The starting design is an 88-residue minibinder directed at a CdiI immunity protein domain-containing protein from Burkholderiaceae.

Target sequence: MPSNHYSQMSLVFRAYFGEDFDLFGGTIPEIVSSYKRDSPREYHHQLIKEIISFMNEHPMDLDDAFKMDYGASFNPKLWGHTTASFLDELKRLLSE

Starting binder sequence: SSIEEAKRSFKKLQRIVKAAKYVPNEEIRKEILKFVVKNIIEIFRKNGLTPEILEVLGKNEVIELLEKIKKIINSKEADELLELVKEV

Modelled complex:
């Protein structure tokens, strides 16, 4: 069960980066752009804070924790990323 | 085409509604669903609310999606749209 703290992560990884990610874009920057167009800036900042909190909460088990919550929908390895590198890339794209 | 854009847009909105049930913050969940209703209305504003567009999207799928949304939010716009769709 996802925690109450991670609403934007739940939306992003279950809809935008889910099974039908192609509906939202063909690359990580394109998919993130779709989310940014659909969401006000305060939600972009909230997502950044959620990512930071999630990574701080799981310093030694990040990959396993991410798989537990979102692994049915999304696997960073299929995108050429570790969990950490993917989340860092998201923070960068959300900040642009 | 406009029809293909409508179909793609509707599929996006279906996925967003499916994901919304896992969004734990109630206020954010409701805002997501209000966004979805706005975009369903825009699909029909752009293409018309016609039997032809409903055949492409799936009339039952549109009704089902609006009924799922209505269980969570009070939306006059969703109520009105659902009635219009049922009458087509």
């Amino acid at each position: 069960m996802p925690s109450n703290h991670y609403s934007q992560m739940s939306l992003v990884f279950r809809a935008y980066f889910g099974e039908d990610f192609d509906l939202f874009g063909g690359t990580i920057p394109e998919i993130v752009s779709s989310y940014k167009r659909d969401s006000p800036r305060e939600y972009h900042h909230q997502l950044i804070k959620e990512i930071i909190s999630f990574m701080n909460e799981h310093p030694m088990d990040l990959d396993d924790a991410f798989k537990m919550d979102y692994g049915a929908s999304f696997n960073p390895k299929l995108w050429g990323h570790t969990t950490a590198s993917f989340l860092d890339e998201l923070k960068r794209l959300l900040s642009e | 085409s406009s029809i293909e854009e409508a179909k793609r847009s509707f599929k996006k909105l279906q996925r967003i509604v499916k994901a919304a049930k896992y969004v734990p913050n109630e206020e954010i969940r409701k805002e997501i669903l209000k966004f979805v209703v706005k975009n369903i209305i825009e699909i029909f504003r752009k293409n018309g609310l016609t039997p032809e567009i409903l055949e492409v999207l799936g009339k039952n799928e549109v009704i089902e999606l609006l009924e799922k949304i209505k269980k969570i939010i009070n939306s006059k716009e969703a109520d009105e749209l659902l009635e219009l769709v049922k009458e087509v």

All structures and binding effects described here are computed, not measured.

The binder sits on the target with two helices and their connecting loop. In helix 1, R8, K11, K12 and I16 cover target L23 and F24, R15 forms a salt bridge with target D20, and A19 and Y22 lie against target R14. Loop residues V23, P24 and N25 gather around target S7. In helix 2, I28 and E31 meet target Y43, I32 meets target L11, and F35 meets target D38. Every substitution is in the binder.

Q: Is a colleague right to expect the K12I variant to bind more poorly than the starting design?

A: Yes, it is predicted to bind far more poorly. K12 rests against target L23 and F24 and hydrogen-bonds to the backbone of that leucine. Isoleucine's side chain cannot make this bond, which may explain the loss, though the variant cannot be placed reliably on the target.

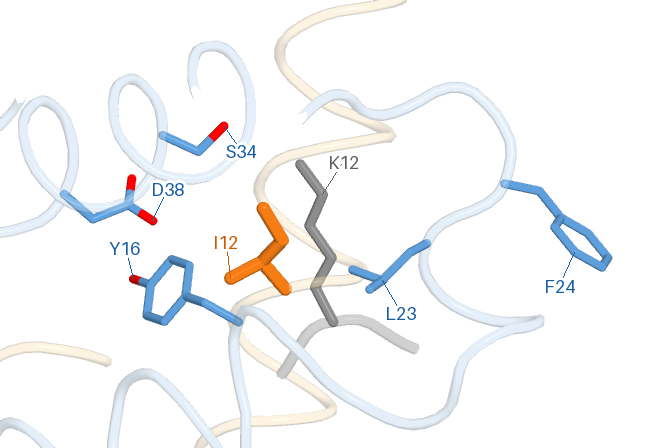
K12I, with the old side chain in gray, the new one in orange, and target residues including L23 and F24 in blue. These views use one predicted model apiece and draw its polar contacts as dashes; only those that persist from model to model count as bonds in the text.

Q: How would R8W change the interaction with the target?

A: It would weaken it, according to the prediction. R8 hydrogen-bonds to the backbone of target D22 and L23, and a rigid indole probably cannot copy arginine's flexible reach. The variant's own contacts are uncertain.

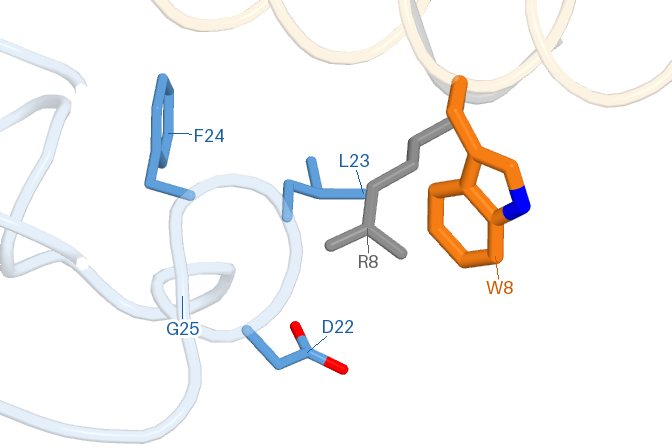
R8W beside target D22, L23, F24 and G25.

Q: Would the I32L variant be a stronger or a weaker candidate for binding?

A: Weaker, the prediction suggests. Both side chains touch target L11, so the contacts alone do not explain it. Isoleucine's branching may fit this hydrophobic spot better.

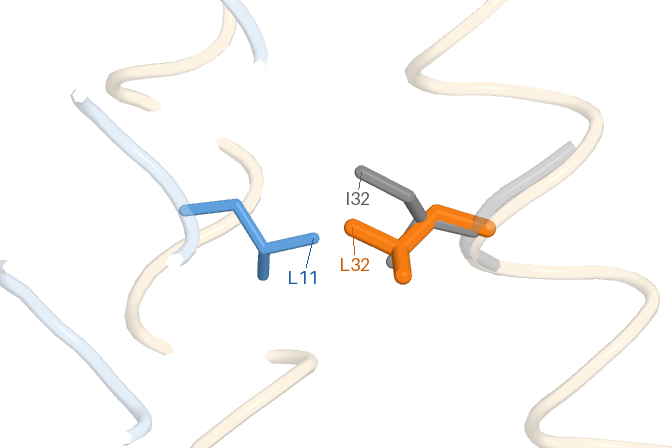
I32L beside target L11.

Q: Does K11M make the binder less effective?

A: No, it is predicted to be about equally effective, and K11 stays. Methionine leans on target L23 as lysine does, suggesting that this contact needs no charge. Elsewhere, binder I16 gains a contact with target Y16, while binder I28 loses one with target Y43.

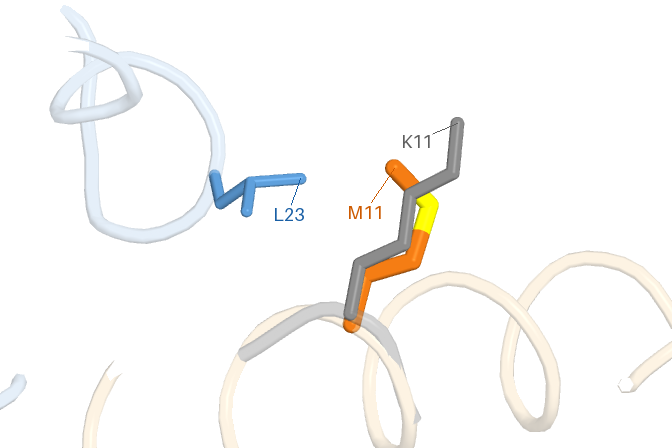
K11M next to target L23.

Q: E31D would impair recognition of the target. True?

A: Not true; predicted recognition improves, and this becomes the best design so far. Aspartate keeps the hydrogen bond to target Y43, while binder R8 loses its bond to the backbone of target D22. The shorter side chain may give up less freedom on binding, but the contacts show no clear cause.

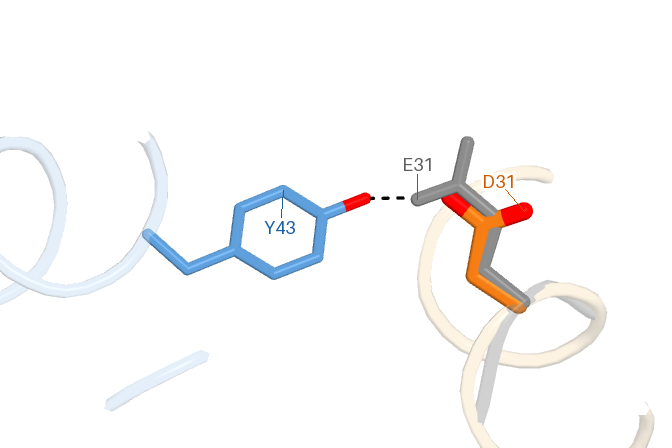
E31D with target Y43.

Q: Is it true that the A19V variant binds more poorly than the best design so far?

A: Yes, predicted binding is far poorer. Valine still touches target R14 and A15, but contacts shift elsewhere: binder K12 gains a hydrogen bond to target S34, binder R15 reaches target A15 and E19, and binder P24 leaves target N4. The extra bulk may nudge helix 1 out of a close fit.

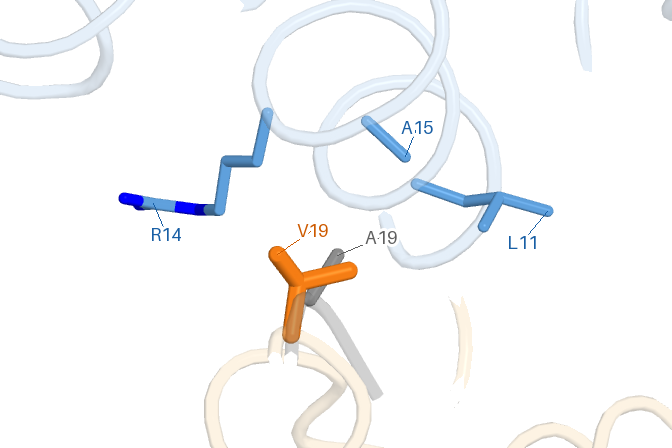
A19V among target L11, R14 and A15.

Q: What would R8L do to the interaction?

A: It is expected to weaken it. Leucine preserves the contact with target L23 but gives up the hydrogen bond to its backbone. Together with R8W, this suggests that a hydrophobic group is no replacement for arginine's polar tip.

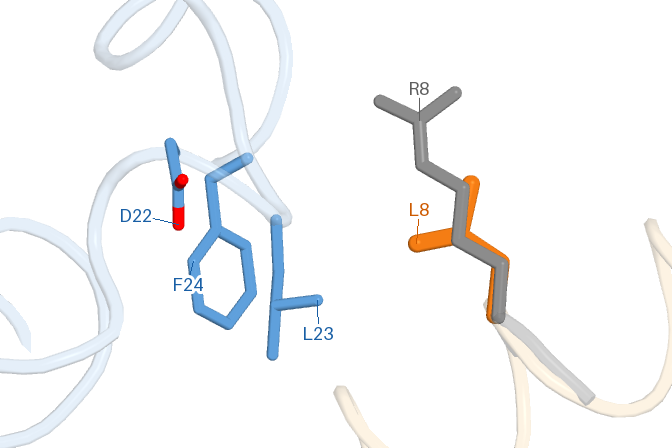
R8L near target D22, L23 and F24.

Q: Would I28H make a stronger or a weaker candidate?

A: A far weaker one, as modelled. I28 nestles against target S7 and Y43, where a flat, more polar histidine may fit badly. No dependable bound arrangement emerges to confirm this.

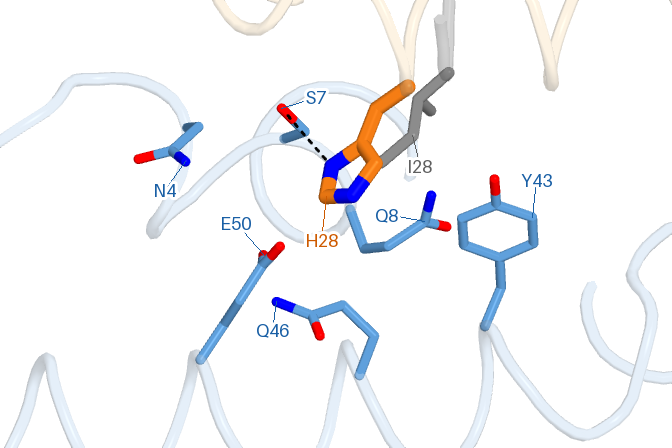
I28H with surrounding target residues, including S7 and Y43.

Q: Does N25D render the binder less effective?

A: No, it is predicted to be more effective, and D25 is carried forward with D31. This loop residue hydrogen-bonds to target S7 through its own backbone in both designs, so the contacts leave the gain unexplained. One possibility is that a negative charge stabilizes the start of helix 2.

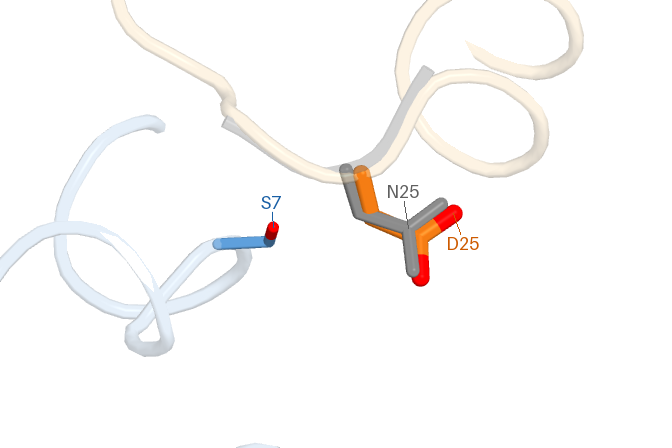
N25D beside target S7.

Q: L49F would impair recognition. Is that so?

A: No, computed recognition stays about steady, and L49 is retained. Neither side chain makes lasting contact with the target from this loop position.

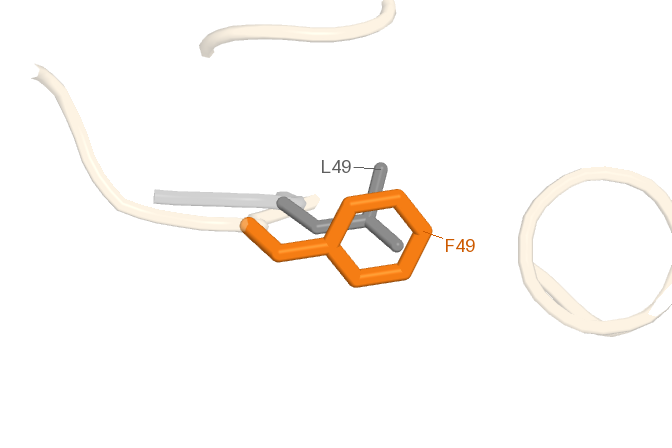
L49F, with no target residue close enough to be drawn.

Q: A colleague thinks the I16E variant binds more poorly than the best design so far. Does it?

A: Yes, far more poorly in the prediction. In the best design so far, I16 lies against the rings of target Y16 and F24. Burying a charge there is probably costly, though the variant's position on the target is uncertain.

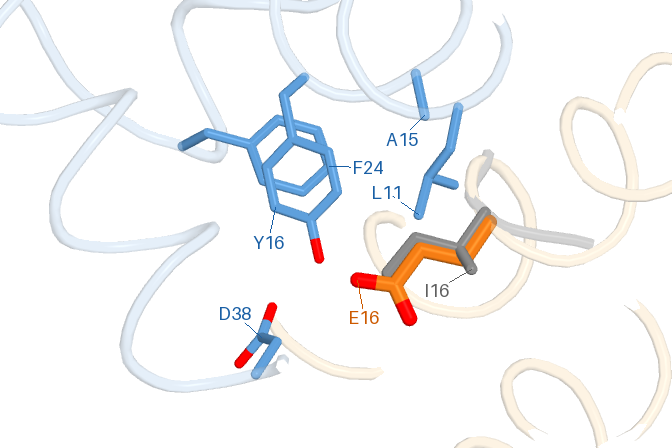
I16E laid onto the earlier design's pose, with target residues including Y16 and F24.

Q: How would E27K alter the interaction?

A: It is predicted to strengthen it, and K27 joins D25 and D31. Glutamate at this helix 2 position has no persistent target contact, whereas lysine hydrogen-bonds to target Y43. Its longer reach and donor group plausibly help, and the charge reversal may contribute too.

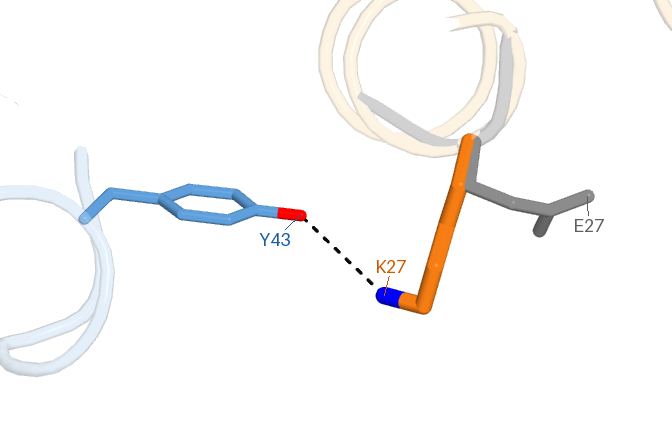
E27K next to target Y43.

Q: Is the F35K variant a stronger or a weaker candidate?

A: Much weaker, by prediction. The ring of F35 rests on target D38, while lysine only grazes target R37 and D38. An acidic neighbor might seem to invite lysine, but broad contact appears to matter more here.

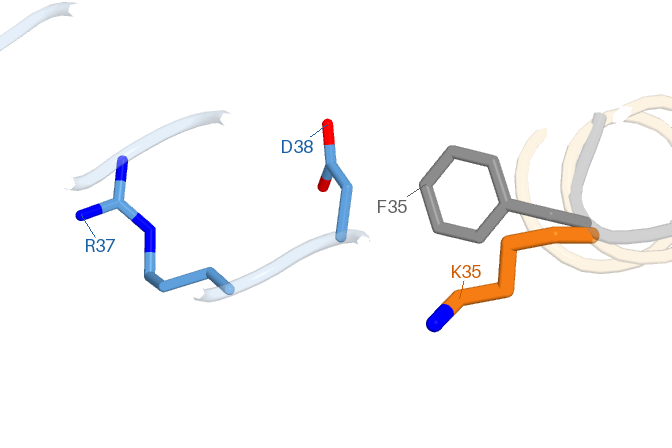
F35K with target R37 and D38.

Q: Does I3K leave the binder less effective?

A: No, modelled binding is comparable, and I3 stays. Neither residue consistently touches the target from this end of helix 1. Binder K12 comes near the like charge of target R37, with no evident net cost.

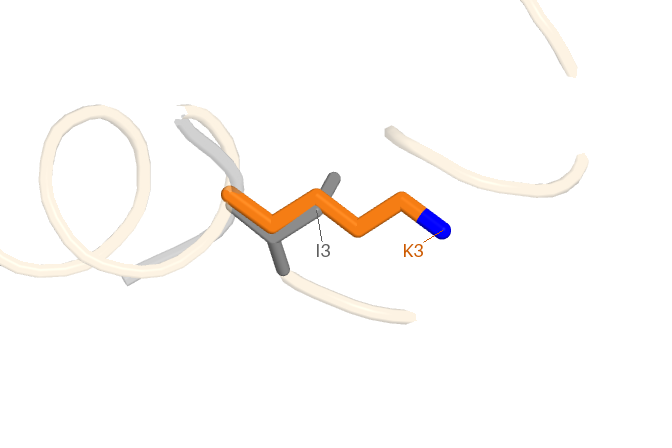
I3K, with no target residue near enough to show.

Q: I32M would impair recognition. True or false?

A: True; predicted recognition falls sharply. Methionine still meets target L11, but binder I16 loses its contacts with target Y16 and F24, so the longer chain may disturb the neighboring fit. As with I32L, being hydrophobic seems insufficient.

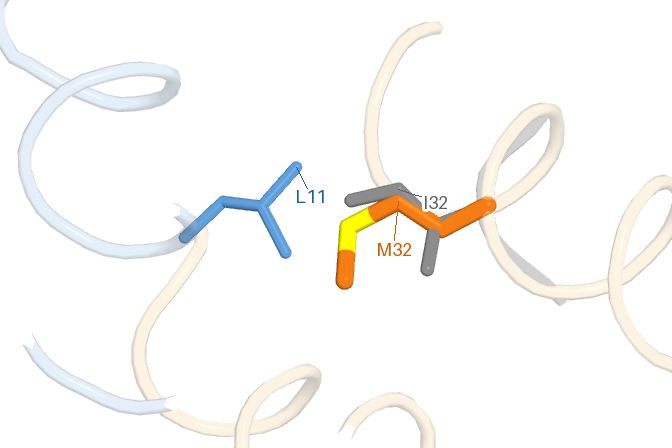
I32M beside target L11.

Q: Would a colleague be right that the F35I variant binds more poorly than the best design so far?

A: Yes, computed binding is far poorer. Isoleucine merely brushes target D38 and P40. Binder D31 gains packing against target Y43, and binder K12 approaches the like-charged target R37. With both lysine and isoleucine faring badly, the flat ring of F35 looks important.

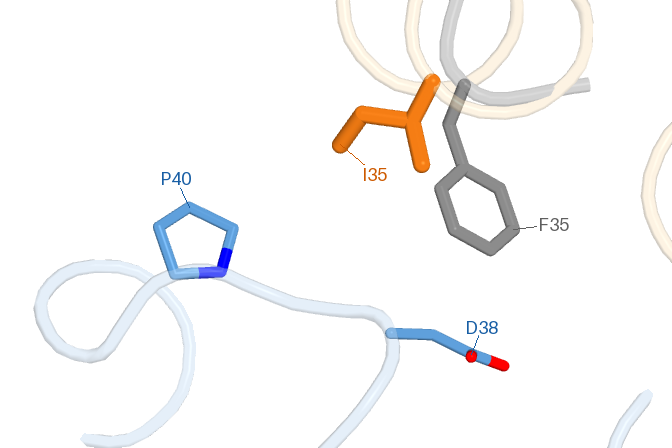
F35I near target D38 and P40.

The best design overall combines N25D, E27K and E31D. It is predicted to bind far better than the starting design, and its interface is modelled with confidence.

Final binder sequence: SSIEEAKRSFKKLQRIVKAAKYVPDEKIRKDILKFVVKNIIEIFRKNGLTPEILEVLGKNEVIELLEKIKKIINSKEADELLELVKEV

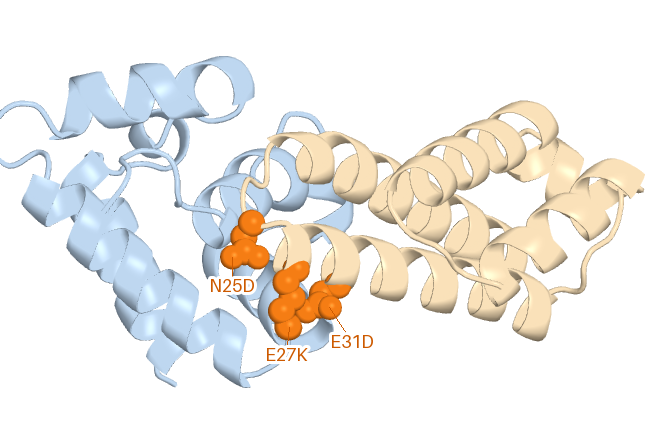
The whole final complex, with the target pale blue, the binder pale orange, and the side chains that differ from the start as orange spheres.

For this target, the predictions favor closely fitted nonpolar side chains: binder I16 against target Y16 and F24, I28 against target S7 and Y43, I32 against target L11, the aromatic F35 against target D38, and a small A19 against target R14 and A15. Around these, they favor long hydrogen-bond donors at binder positions 8 and 12, although in the final model R8 and K12 keep their packing on target L23 without the earlier backbone bonds. They also favor D25 in the binder's loop, and K27 and D31 as hydrogen-bond partners for target Y43.

Binder positions 3, 11 and 49 tolerate the substitutions tried. The predictions argue against hydrophobic replacements at 8 or 12, an acid at 16, added bulk at 19, histidine at 28, removal of the ring at 35, and even conservative swaps at 32.